Target, a YlxR domain-containing protein from Peptococcus: MSKKVPVRTCLACGEKFPKRDLMRIVRTPEGDFHLDPSGKMQGRGAYLCKQSTCLANSVLRKRLQASFKTSVDDDQFAHLLEEVSAYVDQQ

Starting binder, a nanobody numbered sequentially along its chain: QVQLQESGGGLVQPGGSLRLSCAASGRIFGRYSMSWFRQAPGKEREFVAVALRNGRGTFYADSVQGRFTVSRDDAKNTVYLQMNSLKPEDTAVYYCAIREFVGFILIPKYWGQGTQVTVSS

Backbone model:
């Protein structure tokens, strides 16, 4: 068996999923957080699964801060939630 | 263009309650988030709360969590902010904002003119 499927850990629930089933979150060099559907955005990335329980998960902000080693203010987090909710609604 | 009209501001005692309303009119595609911001004298405008589209949930600034409740009536294109247990530090002009989605891409916010909330100590 020579085929290998990339796997990543969901930032919110901590479970592993095939990378293609996850949404990539990127912190840009300017310090902003964005959803990166194409995978082409510059910067460090983390992954979030599309389950509604993970989107509403109260630890998500803390996990985002820990993953990127930075504070995430209310407006930055609200903006990310708006992007994620819009993306999931299209699925 | 979208137009936003806030109402419900006023003078209230500490510990009191107010309910703000914001009605959106004009060209809206029906896929949007509605949010509240506030600005106290001499301070930068700060985020208060957002009501995400399609029942996706709400999010609140730490300073208002547990005291404020945001909700929306999509039939009226109206967002509400129920403010309970008001404190003097909640004194500010409250602005409502709307952001539409084109696909998953957010366009720039439209802002209302604001409504004054004053909590006298």

The site is mostly helical, running from target D74 to Q90, with loop residue P37 alongside. Acidic side chains such as D74, E82, E83 and D89 lie among nonpolar ones such as F77, A78 and L81. All structures and binding effects here come from computer models of the interface, not from measurements.

Each round mutates the parent sequence, the best design up to that point.

## Round 1: R99Y

True or false: R99Y, in CDR3, strengthens binding.

Prediction: False; binding gets much weaker. Binder R99 hydrogen-bonds to target H79, whereas the tyrosine variant finds no reliable binding pose. A neutral ring probably substitutes poorly for a flexible, positive side chain near target E82.

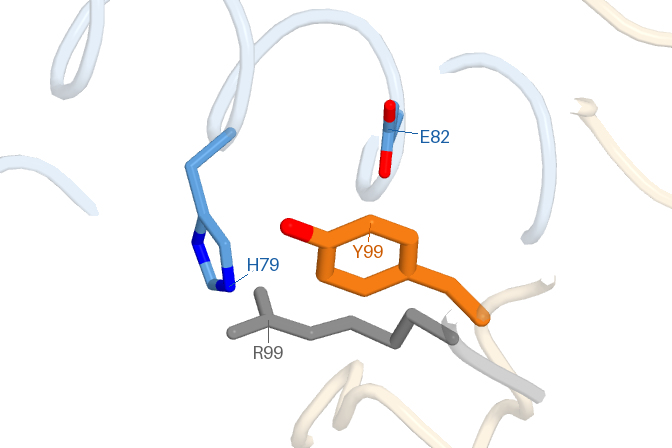
R99Y near target H79 and E82, with the old side chain gray, the new one orange and target residues blue. Each close-up shows one of several predicted models, with close polar atoms joined by dashes; the text goes by what most predictions agree on, which may be fewer bonds.

## Round 2: F59N

Is the F59N version a better binder than the parent sequence?

Prediction: No, it is far poorer. In CDR2, F59 rests against target D74, F77, A78 and L81. Small, polar asparagine likely cannot cover this largely nonpolar patch, and no convincing complex emerges.

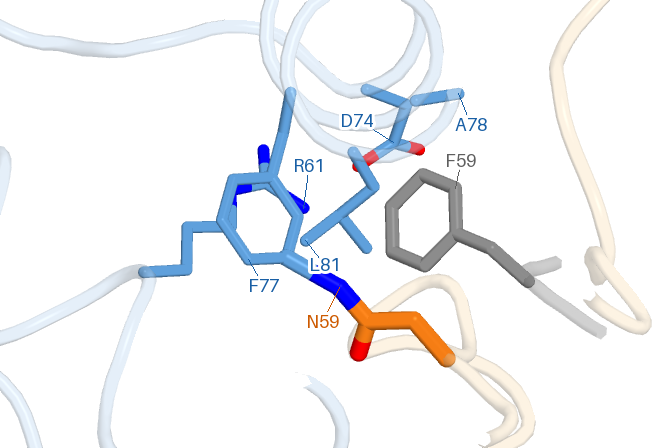
F59N with target R61, D74, F77, A78 and L81.

## Round 3: R53Q

What does R53Q, in CDR2, do to affinity?

Prediction: It raises it. Arginine forms a salt bridge with target D89. Glutamine hydrogen-bonds to D89 instead and also to the backbone of target S85, suggesting that a shorter amide fits this helix well. Elsewhere, binder F104 gains contact with target Q90, while R99 loses its bond to H79. R53Q is carried forward.

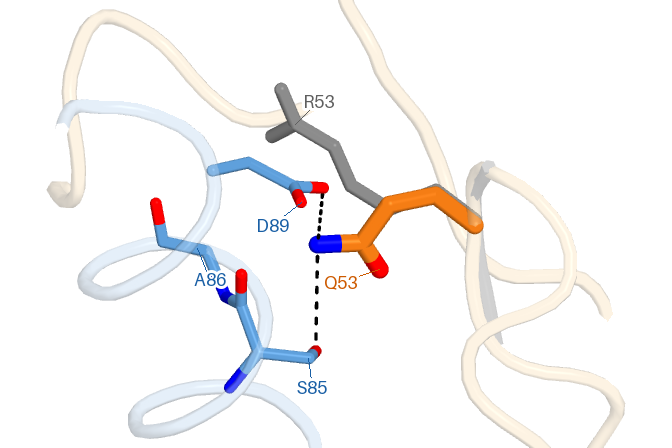
R53Q beside target S85, A86 and D89.

## Round 4: S33R, R56W and F104D

Does combining S33R, R56W and F104D make binding stronger?

Prediction: No, it appears far weaker, with no dependable pose. In the parent, S33 in CDR1 hydrogen-bonds to target E82, R56 in CDR2 pairs with target D89, and F104 in CDR3 touches target P37, A86, Y87 and Q90. Crowding or the added acid could be responsible, but the effects cannot be separated.

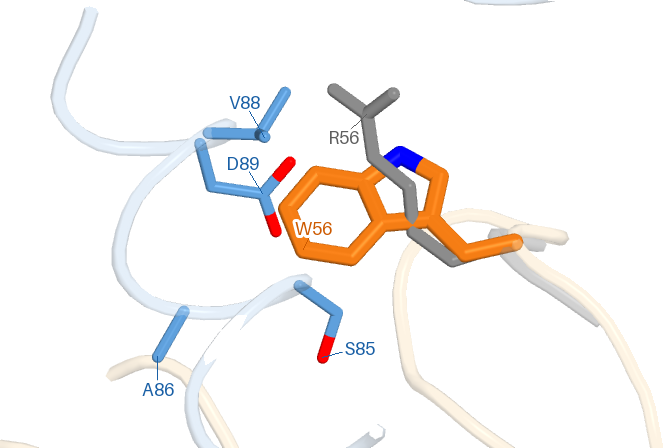
R56W, overlaid on the parent's pose, with target S85, A86, V88 and D89.

## Round 5: S33R, F59H and L106S

Should S33R with F59H and L106S count as a gain-of-binding variant?

Prediction: No, it loses binding heavily, and the model cannot place it with confidence. The mutations enlarge the serine at target E82, put a more polar ring at the F77 patch, and shorten the CDR3 leucine that lies against target E83. Any of them may contribute.

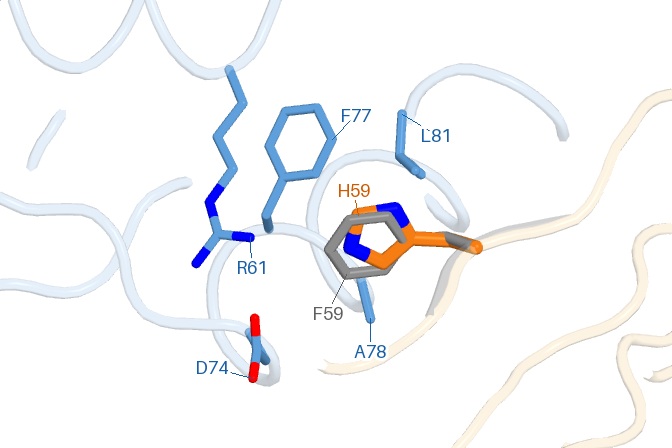
F59H, set onto the parent's pose, with target R61, D74, F77, A78 and L81.

## Round 6: F101V, G103F and F104W

True or false: F101V, G103F and F104W together strengthen binding.

Prediction: False; binding weakens sharply. In the parent's CDR3, F101 covers target E82 and A86, G103 grazes A86 and Q90, and F104 lies by P37 and Y87. Redistributing bulk may distort this loop, though the variant yields no trustworthy pose to show how.

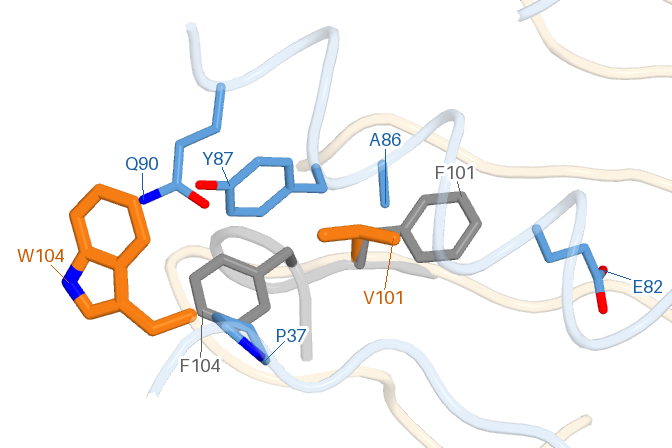
F104W and F101V, superimposed on the parent's pose, near target P37, E82, A86, Y87 and Q90.

## Round 7: R56F

Does R56F make a better binder than the parent sequence?

Prediction: Yes, it is the better binder. R56 touches target S85 and forms a salt bridge with D89. Phenylalanine touches both and also reaches target S52, L55 and V88, plausibly burying more nonpolar surface. Binder R31 in CDR1 now supplies a salt bridge to D89, although Q53 loses its hydrogen bond there and F104 loses contact with Q90. R56F joins the parent sequence.

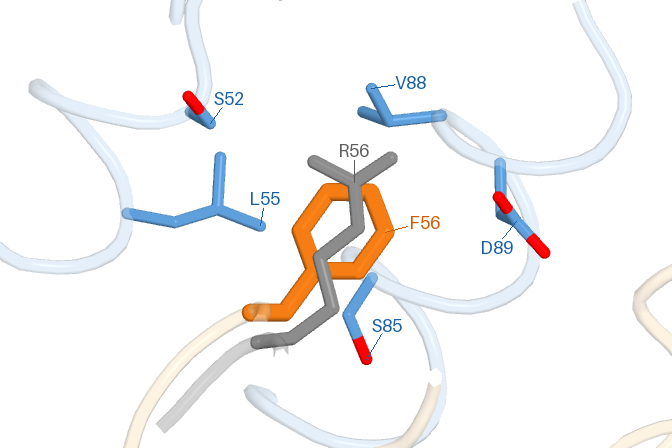
R56F among target S52, L55, S85, V88 and D89.

## Round 8: F104K

How does F104K affect affinity?

Prediction: It leaves it about the same. F104 sits against target P37, A86 and Y87, while lysine makes no lasting contact. Other bonds shift, perhaps compensating: binder S35 replaces S33 at target E82, and Q53 trades its hydrogen bonds to S85 for one to D89. The parent keeps F104.

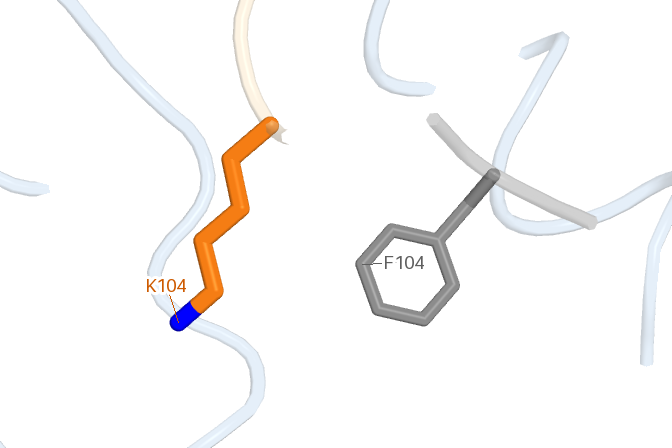
F104K, with the parent overlaid on the variant's pose and no target residue near enough to draw.

## Round 9: F104M

Does the F104M variant bind more strongly?

Prediction: No, it appears to bind much more weakly, without a credible pose. Methionine is nonpolar and might seem a closer substitute than lysine beside target P37 and Y87. The contacts do not explain why it fares worse.

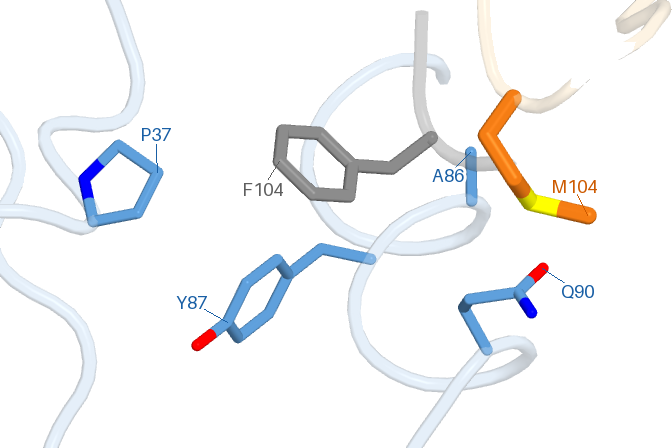
F104M, placed on the parent's pose, with target P37, A86, Y87 and Q90.

## Round 10: F59R

Is F59R a gain-of-binding mutation?

Prediction: No, it loses a great deal of binding. The nanobody adopts a different pose, in which arginine only brushes target A86 and Q90. Despite acidic target D74 nearby, a positive charge seems unable to replace the ring's fit against F77, A78 and L81.

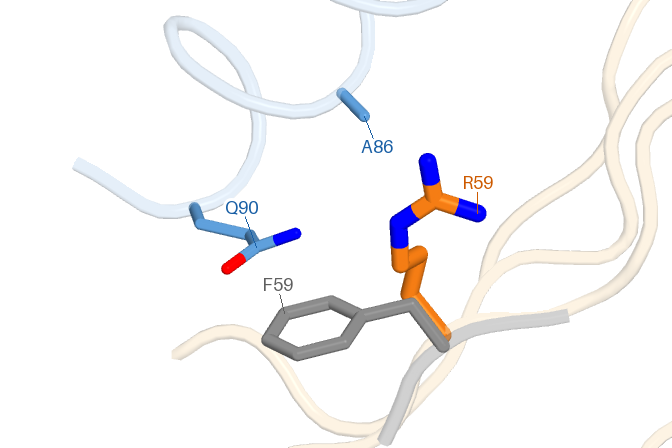
F59R near target A86 and Q90, with the parent overlaid on the variant's pose.

## Round 11: R99L

True or false: R99L strengthens binding.

Prediction: False; binding falls steeply, and no reliable pose remains. In this parent, R99 forms a salt bridge with target E82. Leucine, like tyrosine earlier, lacks the charge to do so, which probably explains the loss.

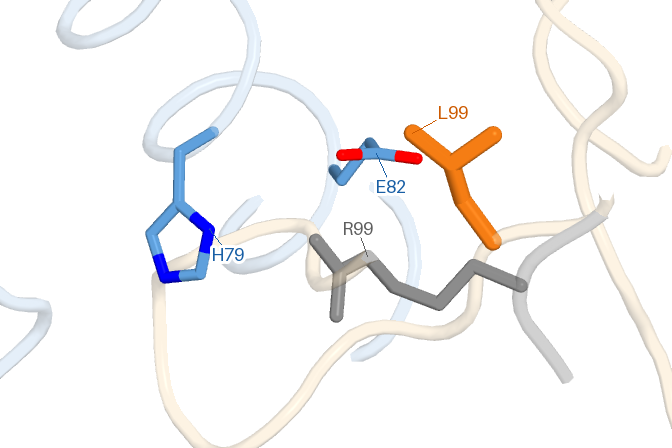
R99L, laid over the parent's pose, with target H79 and E82.

## Round 12: S33P, F59M and R99S

Is the version with S33P, F59M and R99S a better binder?

Prediction: No, it is much poorer, and its placement is uncertain. It gives up the S33 hydroxyl and the R99 charge, both directed at target E82, along with the ring facing target F77. No single mutation can be assigned the blame.

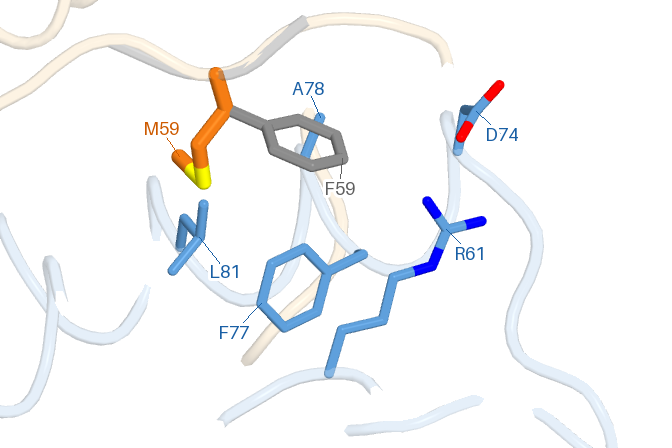
F59M, mapped onto the parent's pose, with target R61, D74, F77, A78 and L81.

## Round 13: V102R, L106F and K109R

What do V102R, L106F and K109R, all in CDR3, do to affinity?

Prediction: They raise it. Neither V102 nor K109 has a steady contact, but R109 forms a salt bridge with target E82 and R102 skims Q90. F106 gives up leucine's contacts with E82 and E83.

Elsewhere, binder R99 gains a hydrogen bond to the H79 backbone and Q53 settles against A86 and D89, while F56 loses target S52 and F104 loses A86. More positive charge plausibly suits this acidic helix, but the credit belongs to the set. All three are carried forward.

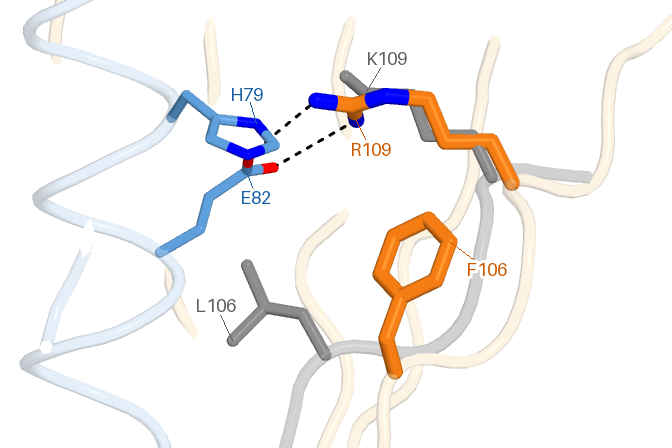
L106F and K109R near target H79 and E82, with the parent overlaid on the variant's pose.

## Round 14: F59W

Does F59W bind the target more strongly than its parent?

Prediction: No, it appears far weaker. Tryptophan still meets target F77, A78 and L81 but loses D74. Binder R99 also loses its bond to the H79 backbone, and F101 its contact with E83. The larger ring may nudge the nanobody out of position, so shape seems to matter beyond aromatic character.

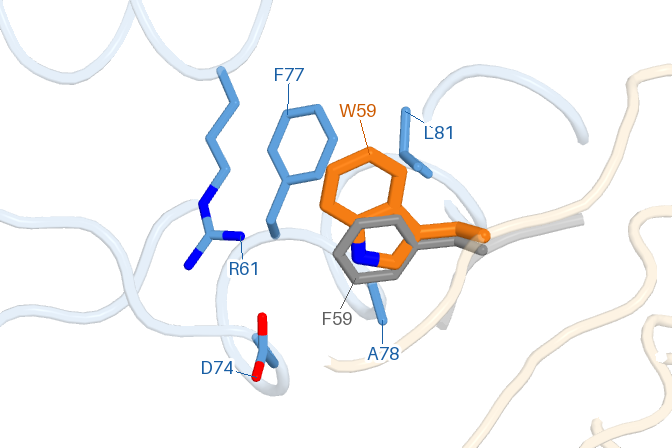
F59W alongside target R61, D74, F77, A78 and L81.

## Round 15: S35A

Should S35A, in CDR1, be considered a gain-of-binding mutation?

Prediction: No, its effect is roughly neutral. Serine makes only glancing contact with target E82 and alanine has no steady contact, so the hydroxyl seems to add little. The parent retains S35.

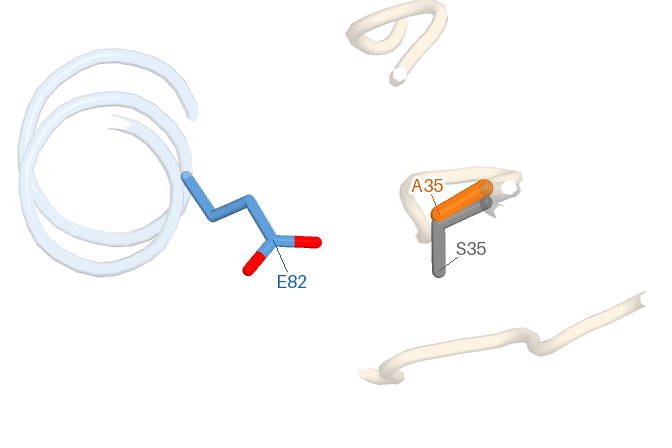
S35A near target E82.

## Round 16: R99P

True or false: R99P strengthens binding.

Prediction: False; binding is greatly reduced. By now R99 hydrogen-bonds to the side chain and backbone of target H79 and forms salt bridges with E82 and E83. Proline hardly reaches E82. Binder S33 and Q53 also lose hydrogen bonds to E82 and S85, and a new contact between F106 and H79 apparently cannot compensate.

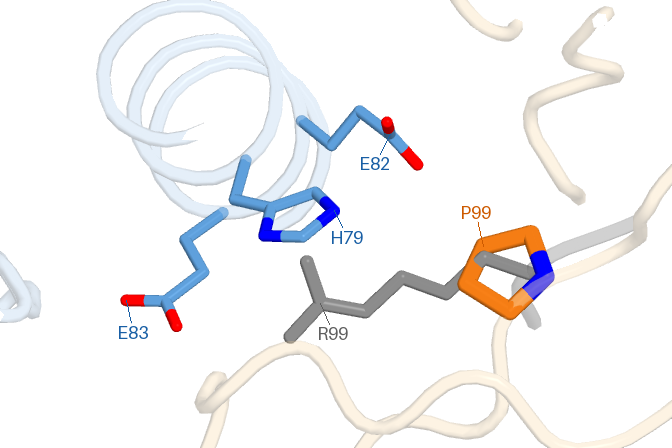
R99P with target H79, E82 and E83.

## Round 17: L52V

Is the L52V version a better binder than the parent sequence?

Prediction: No, it is far poorer, with no well-defined pose. Binder L52 in CDR2 nestles against target L81 and E82. Valine is also nonpolar, but it is shorter and branches closer to the backbone, so it may leave a gap.

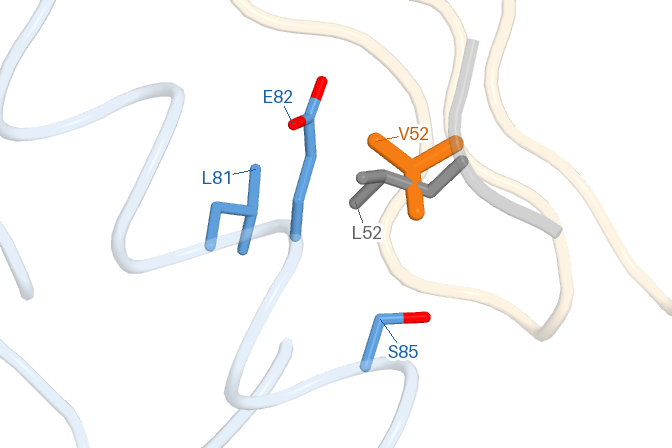
L52V by target L81, E82 and S85.

## The resulting design

The best design overall comes from round 13 and carries R53Q, R56F, V102R, L106F and K109R. It is predicted to bind far better than the starting nanobody, with moderate confidence in the modelled interface.

Final sequence: QVQLQESGGGLVQPGGSLRLSCAASGRIFGRYSMSWFRQAPGKEREFVAVALQNGFGTFYADSVQGRFTVSRDDAKNTVYLQMNSLKPEDTAVYYCAIREFRGFIFIPRYWGQGTQVTVSS

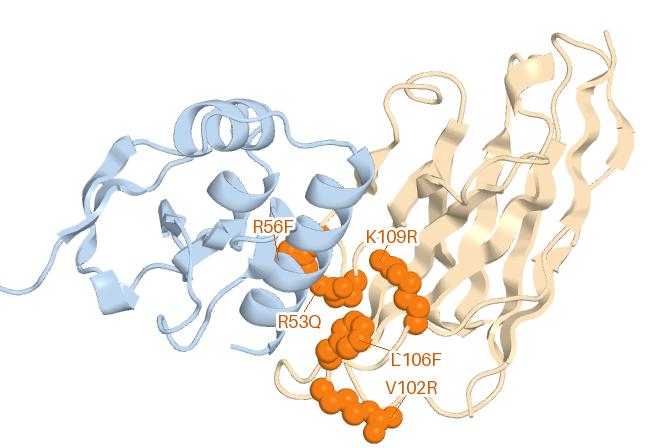
The whole final complex, with the target pale blue, the binder pale orange and side chains that differ from the start as orange spheres.

## What does this target want from a binder?

The predictions favor closely fitted nonpolar side chains in CDR2: F59 against target F77, A78 and L81, L52 against L81 and E82, and F56 against L55 and V88. Framework F47 borders this surface at target D74, D75 and A78, though it is never varied.

They also favor positive and polar partners for the target's acids. Binder R99 engages H79, E82 and E83, with R109 and S33 also meeting E82. At target D89, binder R31 provides the salt bridge while N54 hydrogen-bonds and neutral Q53 bonds to neighboring S85. Not every acid needs more arginine: replacing it at 53 and 56 improves predicted binding.

The models argue against removing the charge at 99, shortening L52, or swapping F59 for asparagine, arginine or even tryptophan. Position 35 tolerates alanine, while 104 is unpredictable, accepting lysine but not methionine. Changes at 33, 101 and 103 appear only in combinations predicted to bind far worse, so they call for caution, but their individual effects remain unknown.